# Designing a nanobody against a hemerythrin domain-containing protein

The target is a hemerythrin domain-containing protein from Sporosarcina.

Target sequence: MKSTYDDELPAIDVLKNEHNFLSKLMGSWHTAVLGFRSNRYSPAEGREVWQSLRRQIMEFIGPFRNHTEKEEEFLYPLLVKNAETERDLFAIKKVKEEHARILAGIEFLLQYSYEDINNMTLVELKAIAKDAGKLFDLMTAHFNKEETLLFPKVLNTLRSPEQQQLFNDVYTSII

Starting nanobody, numbered sequentially along its chain: QVQLQESGGGLVQPGGSLRLSCAASGTGAKLNFIGWYRQAPGKERELVASISHLDVLDYAESVEGRFTISRDNVKNTLYLQMNSLKPEDTAMYYCRDFLTRSWGQGTQVTVSS

The predicted pose of the binder on its target:
């Protein structure tokens, strides 16, 4: 006979592991953004760094979209259904709005083609790198909000069958 | 397809102010990541201020603290408020979306006693 304790713990572990994975994907592009901020690059070096950054952002957006879709389809509705306070409802609304904002920002950055980057000056490359740095900050803050404000509510407000259903849903859609 | 029209330039004394406008029109016109460039006689065009899709602002060191970029998404218009103008700010000023790379006619700013 299966323990509900064993089944209920993994839903949050799956989602936190996905945050860790996504954060790892972002790690090296954050380093590139810091390099632009410190004025370390010649124009040619800046273009090469940005081309690498562009590829890394392309690798990130798919997994991020899939992760946010799981939260919006499976996690957030259960948290809304079981919300105890207006503060809880506000937190859920805010993080959902952050998904759309971050995705739109990433999609906009990906409109710059290989040729567009190669025709940019270092000042222009630095300007768009600041936008990528803003996205990194928004993403980091977003994951922290979910892990500190929302994920604890799974144990505190969802009933055991709901916790089990959440695990099954997020486990079958692992990124 | 996006058309940009600069205006607001003129002759001004050192220490004076001007406000430049850049109106965007045409199919799909949006001021998502856009900036003000300038070109002084005999020099290359340079980016002086930009505003991103996420409202991240960037300024050239030579204008920081004196110039302010802003955007009105309802009017589809970009602004550059230029204060404490100096003779070295004399240039043709252009707005340009980072994606299209098309240049408009520009607007002349001349700072002279």
């Amino acid at each position: 006979m299966k323990s509900t304790y064993d089944d209920e713990l993994p839903a949050i572990d799956v989602l936190k592991n996905e945050h860790n994975f996504l954060s790892k994907l972002m790690g090296s592009w954050h380093t590139a953004v810091l390099g632009f901020r410190s004025n370390r690059y010649s124009p040619a070096e800046g273009r090469e760094v940005w081309q690498s950054l562009r590829r890394q952002i392309m690798e990130f957006i798919g997994p991020f979209r899939n992760h946010t879709e799981k939260e919006e389809e499976f996690l957030y509705p259960l948290l809304v259904k079981n919300a105890e306070t207006e503060r809880d409802l506000f937190a859920i609304k805010k993080v959902k709005e952050e998904h759309a904002r971050i995705l739109a920002g990433i999609e906009f950055l990906l409109q710059y083609s290989y040729e567009d980057i190669n025709n940019m000056t270092l000042v222009e490359l630095k300007a768009i790198a600041k936008d990528a740095g803003k996205l990194f900050d928004l993403m980091t803050a977003h994951f922290n909000k979910e892990e500190t404000l929302l994920f604890p509510k799974v144990l505190n407000t969802l009933r055991s069958p709901e916790q089990q259903q959440l695990f099954n849903d997020v486990y079958t859609s692992i990124i | 397809q996006v058309q940009l029209q600069e205006s607001g330039g003129g002759l001004v004394q050192p220490g004076g102010s001007l406000r430049l406008s850049c109106a965007a029109s045409g199919t799909g016109a949006k001021l998502n990541f856009i900036g003000w460039y300038r070109q002084a006689p005999g020099k290359e065009r340079e980016l002086v201020a930009s505003i991103s899709h996420l409202d991240v602002l960037d300024y050239a060191e030579s204008v920081e603290g004196r110039f302010t970029i802003s955007r009105d998404n309802v009017k589809n218009t970009l602004y550059l408020q230029m204060n404490s103008l100096k003779p070295e700010d004399t240039a043709m000023y252009y707005c340009r979306d980072f994606l299209t790379r098309s240049w408009g006619q520009g607007t002349q700013v001349t700072v002279s006693s």

Every structure and binding outcome here is a computer model's prediction, not a measurement.

## The loops around the target's Phe108

The binder's His53, in CDR2, rests against the target's Phe108. What does H53Y do there? The variant is predicted to bind more tightly and becomes the baseline, the best design so far. Tyr53 keeps Phe108, reaches the target's Ala104 and Gly105, and makes a backbone hydrogen bond to its Asp131. Those two small residues leave the helix surface open, which probably suits a larger flat ring.

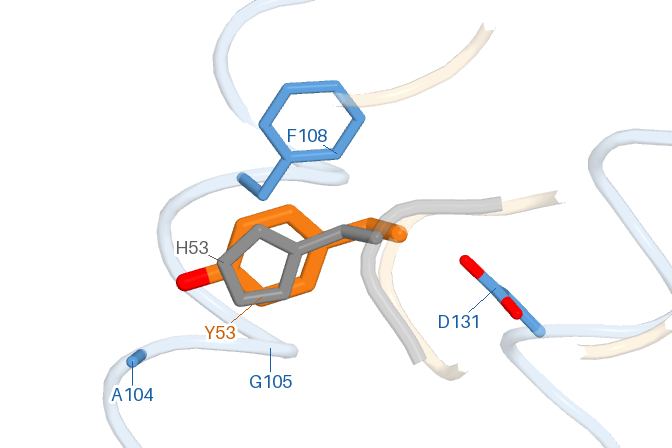
H53Y beside the target's Ala104, Gly105, Phe108 and Asp131, with the old side chain gray, the new one orange and target residues blue. Each close-up shows one of several predicted models, with close polar atoms joined by dashes; the text goes by what most predictions agree on, which may be fewer bonds.

The binder's Tyr53 now covers that patch, while its Asp58 and Arg101 form salt bridges with the target's Lys130 and Asp116. How do Y53R, D58N and R101K fare together? The modelled interaction gets weaker, so the baseline stays. Arg53 touches only Phe108, Asn58 trades the salt bridge for a hydrogen bond, and Lys101 still pairs with Asp116. Losing either the ring or the charge at 58 could be responsible.

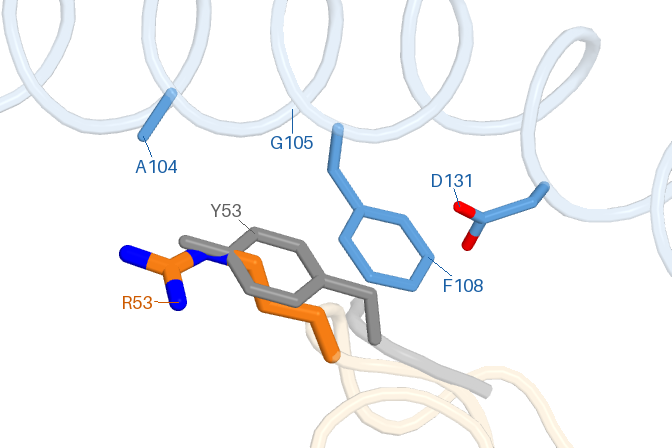
Y53R near the target's Ala104, Gly105, Phe108 and Asp131.

Are the conservative substitutions Y53F, V56I and L99I interchangeable with the residues they replace? Besides Tyr53, they alter Val56 in CDR2, which lies against the target's Lys130 and Lys134, and Leu99 in CDR3, which meets its Gln111 and Tyr112. The variant ranks far lower and is dropped. Phe53 and Ile56 keep their predecessors' partners, while Ile99 swaps Gln111 for Phe108. The target's Glu124 loses a hydrogen bond from the binder's Tyr37 and contact with its Phe98. That may matter, but no single substitution can be blamed.

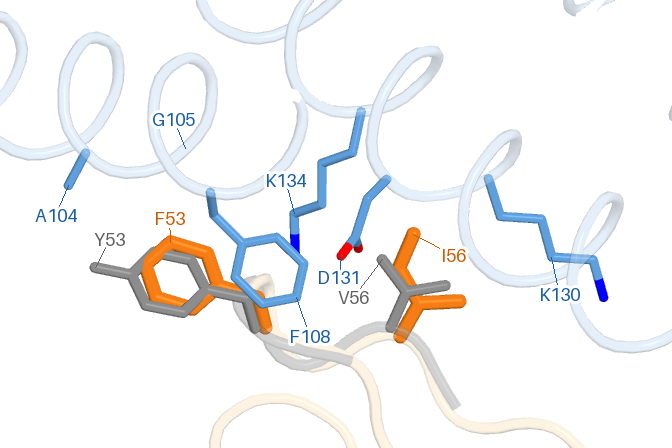
Y53F and V56I with the target's Ala104, Gly105, Phe108, Lys130, Asp131 and Lys134.

In CDR1, the binder's Asn32 also touches the target's Phe108. What happens when N32W puts a large aromatic group there? The substitution is predicted to be harmful and is not kept. Trp32 finds no partner beyond Phe108, and the hydrogen bond from the binder's Tyr37 to the target's Glu124 disappears. The bulk may shift the binder without adding useful contact.

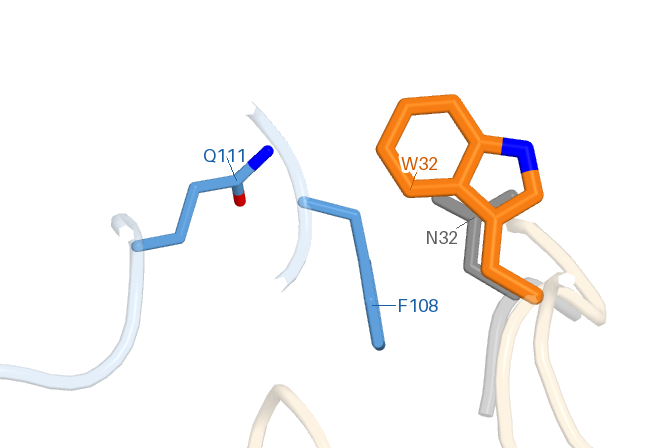
N32W next to the target's Phe108 and Gln111.

Next door, the binder's Phe33 sits against the target's Phe108, Ala127 and Ile128. How does the smaller, still hydrophobic side chain of F33L compare? It is expected to reduce affinity, and Phe33 stays. Leu33 holds Phe108 and Ile128 but exchanges Ala127 for Tyr112, a change that does not clearly explain the result.

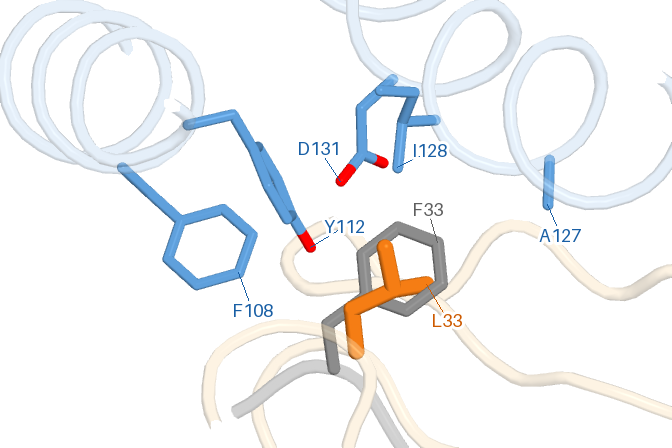
F33L among the target's Phe108, Tyr112, Ala127, Ile128 and Asp131.

## CDR2 beside the target's Asp131

The binder's Ser52 hydrogen-bonds to the target's Asp131. What follows when S52A removes its hydroxyl? The variant is predicted to bind far more weakly and is discarded. The model cannot settle on a reliable complex, so there are no new contacts to read. A carboxylate covered by a binder needs polar partners, and this serine probably supplies an important one.

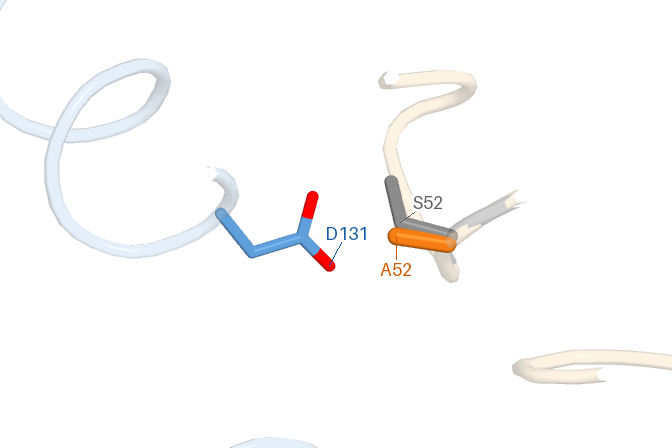
S52A and the target's Asp131, with the variant overlaid on the baseline's pose.

The binder's Leu54 lies against the target's Asp131, Lys134 and Leu135, and its backbone hydrogen-bonds to Asp131. What does L54Y make of this site? The modelled interaction gets weaker, so leucine remains. Yet Tyr54 keeps those contacts, adds the target's Arg101, Gly105 and Leu138, and hydrogen-bonds to the backbone of the first two. The contacts do not explain the loss, a reminder that touching more of the target need not mean fitting it better.

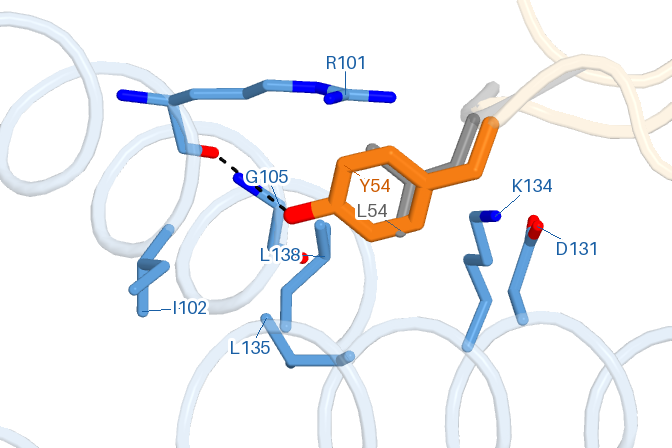
L54Y surrounded by the target's Arg101, Gly105, Asp131, Lys134, Leu135 and Leu138.

## CDR3 and the flank of CDR2

Back in CDR3, the binder's Leu99 meets the target's Gln111 and Tyr112. Does L99F suit this spot beside an aromatic ring? The variant ranks lower and is set aside. Phe99 keeps both partners and adds the target's Phe108, so lost contact is not the cause. The rigid ring may simply fit less comfortably than leucine.

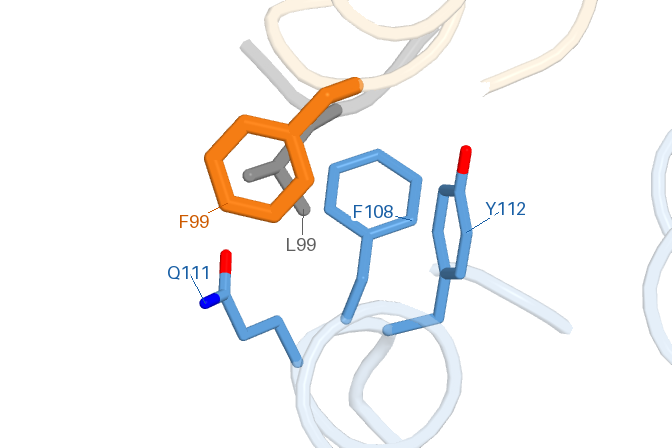
L99F with the target's Phe108, Gln111 and Tyr112.

The binder's Asp58 pairs with the target's Lys130, its Phe98 touches the target's Tyr112, Glu124, Ala127 and Ile128, and its Thr100 has no consistent partner. What is the net effect of D58F, F98L and T100S? The combination is expected to enhance affinity, and all three enter the baseline. Phe58 gives up the salt bridge to lie across the target's Val123, Lys126 and Ala127. Leu98 retains only Tyr112, and Ser100 remains unengaged. Elsewhere, the binder's Leu54 reaches the target's Arg101, while its Arg96 loses a salt bridge to the target's Glu124. Covering the nonpolar patch with Phe58 is a plausible source of the gain, though this variant cannot isolate it.

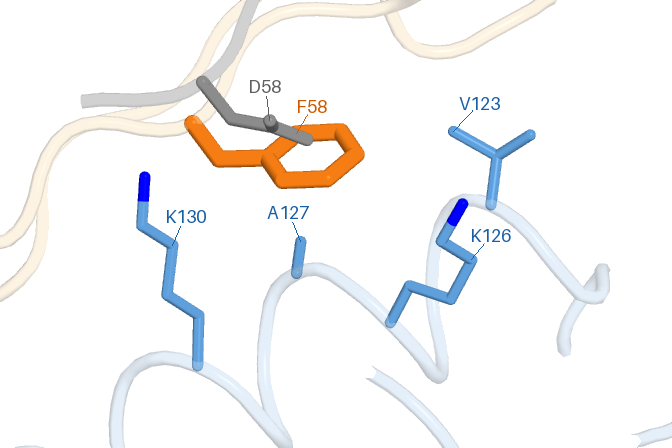
D58F beside the target's Val123, Lys126, Ala127 and Lys130.

In this baseline the binder's Ser52 bonds to the target's Asp131, Tyr53 touches the target's Ala104 and Phe108, and Phe58 occupies its new patch. How does CDR2 respond to S52G, Y53L and F58L? The variant ranks far lower, with no trustworthy docked arrangement, and none of the three is kept. Removing the serine hydroxyl could be enough, as S52A suggests, although two aromatic rings go with it.

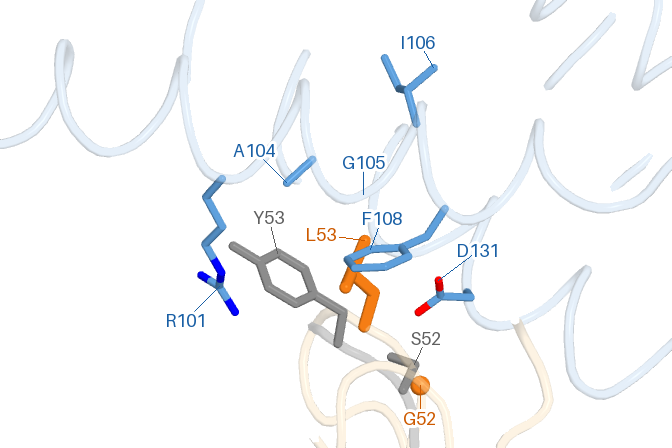
Y53L and S52G near the target's Ala104, Gly105, Phe108 and Asp131, with the variant overlaid on the baseline's pose.

The binder's Ser50 and Arg96 only graze the target, at Ala127 and Glu124 respectively, whereas Phe58 spans the target's Val123, Lys126 and Ala127. What comes of S50L, F58Y and R96H? Together they are predicted to be harmful, leaving the baseline unchanged. Leu50 makes only glancing contact, His96 has no steady partner, and Tyr58 keeps just Val123. The reduced coverage at 58 may contribute, but the tyrosine is not tested alone.

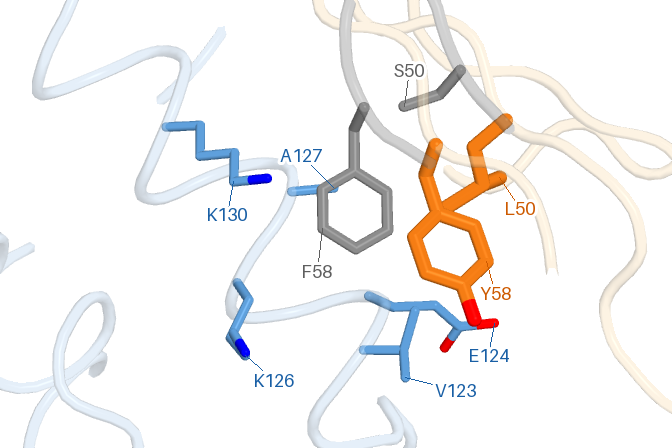
F58Y and S50L facing the target's Val123, Glu124, Lys126, Ala127 and Lys130.

N32F, S52H and F58V change the binder's Asn32 at the target's Phe108, Ser52 at its Asp131, and Phe58 at its Val123 patch. How does this redistribution of bulk work out? The modelled interaction gets much weaker and yields no dependable pose, so the variant is dropped. Histidine can form hydrogen bonds but may be too large to stand in for serine. The other two substitutions could share the blame.

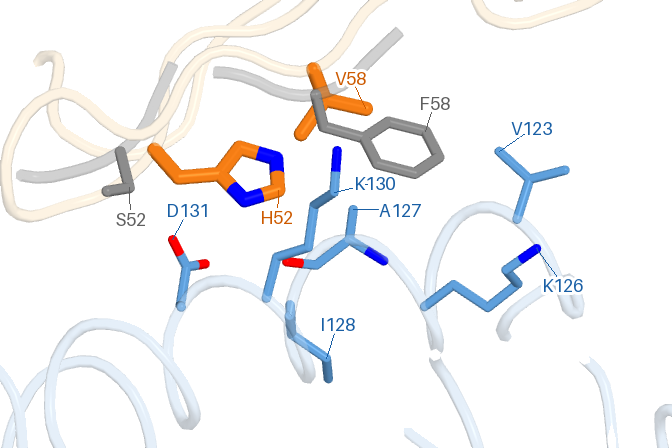
F58V and S52H with the target's Val123, Lys126, Ala127, Ile128, Lys130 and Asp131.

The binder's Leu57, in CDR2, hydrogen-bonds through its backbone to the target's Lys130. Does L57I make a difference? It is predicted to be harmless, with no real gain, and Leu57 stays. Ile57 makes the same bond, and the salt bridge from the binder's Arg96 to the target's Glu124 returns. A backbone contact probably depends little on which of these similar side chains is attached.

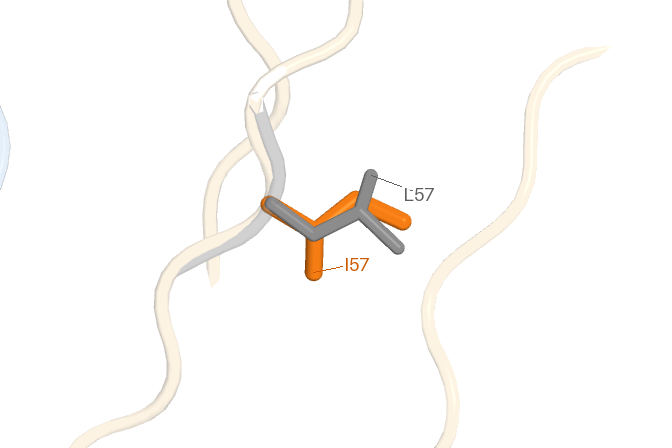
L57I, with no target residue close enough to be drawn.

What happens when F58Q alone replaces the binder's ring on the target's Val123, Lys126 and Ala127 with a polar amide? The variant is predicted to bind more weakly, so Phe58 remains. Gln58 touches only Ala127, and the binder's Leu47 and Leu54 lose contact with the target's Glu124 and Arg101, respectively. This isolates position 58 and suggests that the patch rewards broad nonpolar coverage, including along the hydrocarbon stem of Lys126.

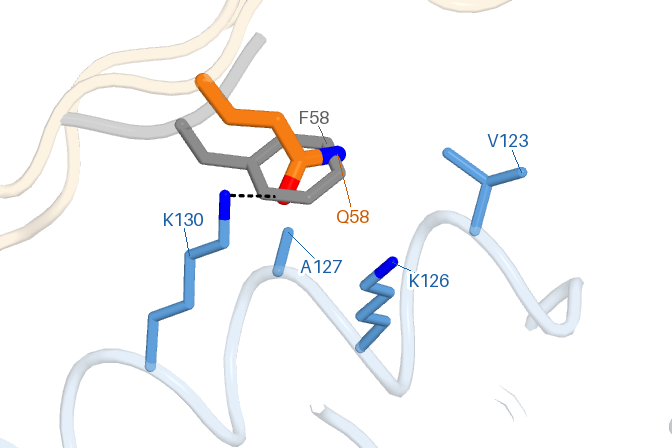
F58Q near the target's Val123, Lys126, Ala127 and Lys130.

Y53H and F58D restore two starting residues, and R101K accompanies them. The binder's Tyr53 currently touches the target's Ala104 and Phe108, Phe58 covers the Val123 patch, and the binder's Arg101 pairs with the target's Asp116. How does this mix compare? It is expected to reduce affinity sharply and is not adopted. Asp58 regains the salt bridge with the target's Lys130 but leaves Val123 and Lys126, His53 touches Gly105 and Phe108, and Lys101 only brushes Asp116. The restored charge pair apparently cannot offset the combined losses.

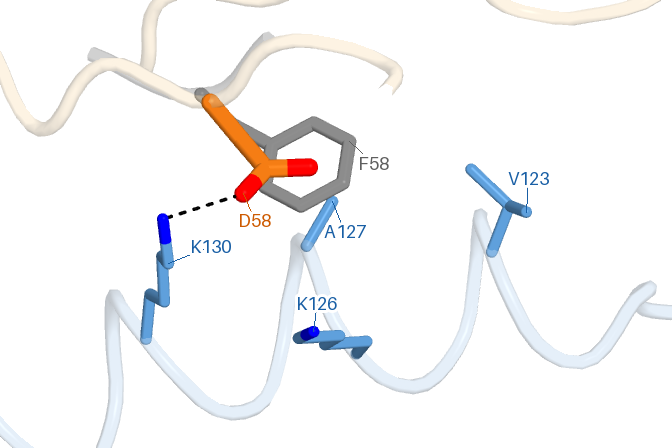
F58D beside the target's Val123, Lys126, Ala127 and Lys130.

## CDR1 and CDR2 along the target's Ile128–Lys134 stretch

The binder's Phe33 now rests on the target's Ile128 and Asp131. What does the small, polar side chain of F33N do here? The variant ranks higher and becomes the baseline. Asn33 only skims the target's Phe108, Tyr112 and Asp131, and the binder's Arg96 regains its salt bridge to the target's Glu124. That bridge also returned with L57I without benefit, so it is an incomplete explanation. An amide may suit the neighborhood of charged Asp131 better than a hydrophobic group. Size alone seems insufficient, since F33L ranked lower, albeit on an earlier baseline.

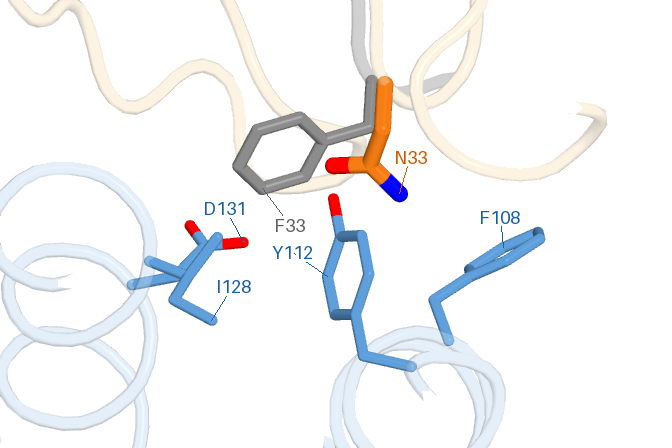
F33N among the target's Phe108, Tyr112, Ile128 and Asp131.

The binder's Val56 nestles against the target's Lys130, Asp131 and Lys134. How does V56Y fare among them? It is predicted to be very harmful, and valine is retained. No convincing bound pose emerges. The ring may be too bulky for this site, disturbing the nearby link between the binder's Ser52 and the target's Asp131.

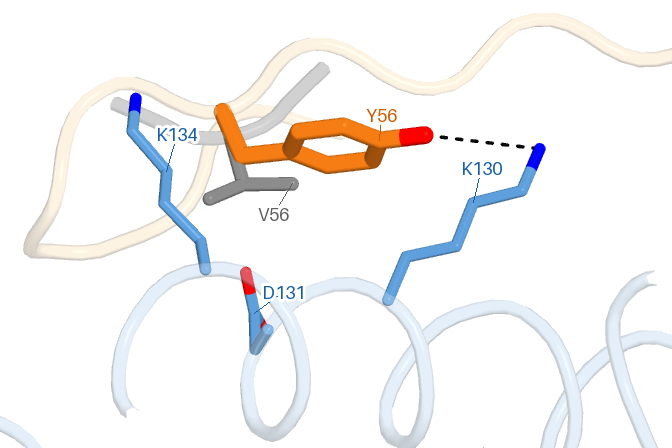
V56Y with the target's Lys130, Asp131 and Lys134.

With Asn33 in place, the binder's Leu57 still offers its backbone to the target's Lys130. What does L57I do in this setting? Predicted binding is essentially unchanged, and the baseline stands. Ile57 preserves the hydrogen bond, again suggesting that the main chain does the work here.

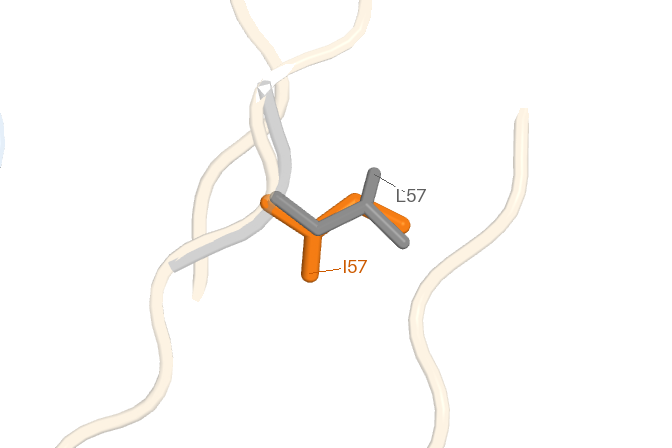
L57I, shown without target residues because none lies close enough.

## What the target wants from a binder

The best design overall carries F33N, H53Y, D58F, F98L and T100S. It has a confidently modelled interface and is predicted to bind far more tightly than the starting nanobody.

Final sequence: QVQLQESGGGLVQPGGSLRLSCAASGTGAKLNNIGWYRQAPGKERELVASISYLDVLFYAESVEGRFTISRDNVKNTLYLQMNSLKPEDTAMYYCRDLLSRSWGQGTQVTVSS

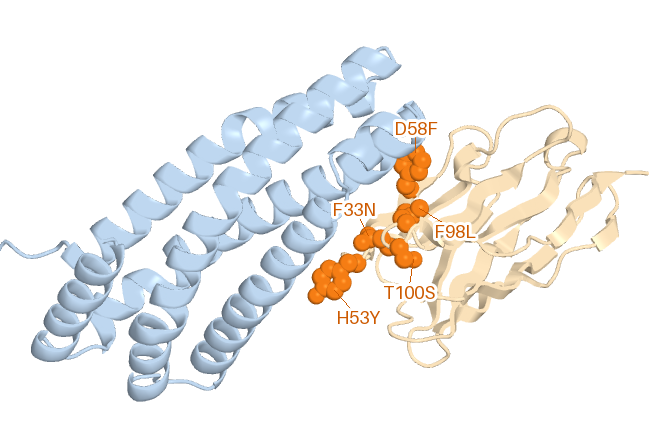
The whole final complex, with the target pale blue, the binder pale orange and side chains that differ from the start as orange spheres.

The predictions favor an interface centered on CDR2. The binder's Ser52 offers a small hydrogen-bond donor to the target's Asp131, and every variant replacing it lacks a reliable pose. Tyrosine at 53 covers the target's Ala104, Gly105 and Phe108, while phenylalanine at 58 covers its Val123, Lys126 and Ala127. Between them, the model prefers compact aliphatic residues: Leu54 against the target's Lys134, Leu135 and Leu138, and Val56 against its Lys130 and Lys134. Position 57 accepts leucine or isoleucine.

Beyond CDR2, the predictions favor asparagine at binder positions 32 and 33, and leucine at 99 against the target's Phe108, Gln111 and Tyr112. Leu98 and Ser100 arrive together with Phe58, so their individual worth is unknown. Polar links complete the modelled interface, joining the binder's Tyr37 and Arg96 to the target's Glu124, its Glu61 to the target's Lys126, and its Arg101 to the target's Asp116.

The changes to avoid, by these predictions, are removing the hydroxyl at 52, trading the ring at 58 for a polar side chain, and putting bulky aromatics at 32, 54, 56 or 99, even where they touch more of the target.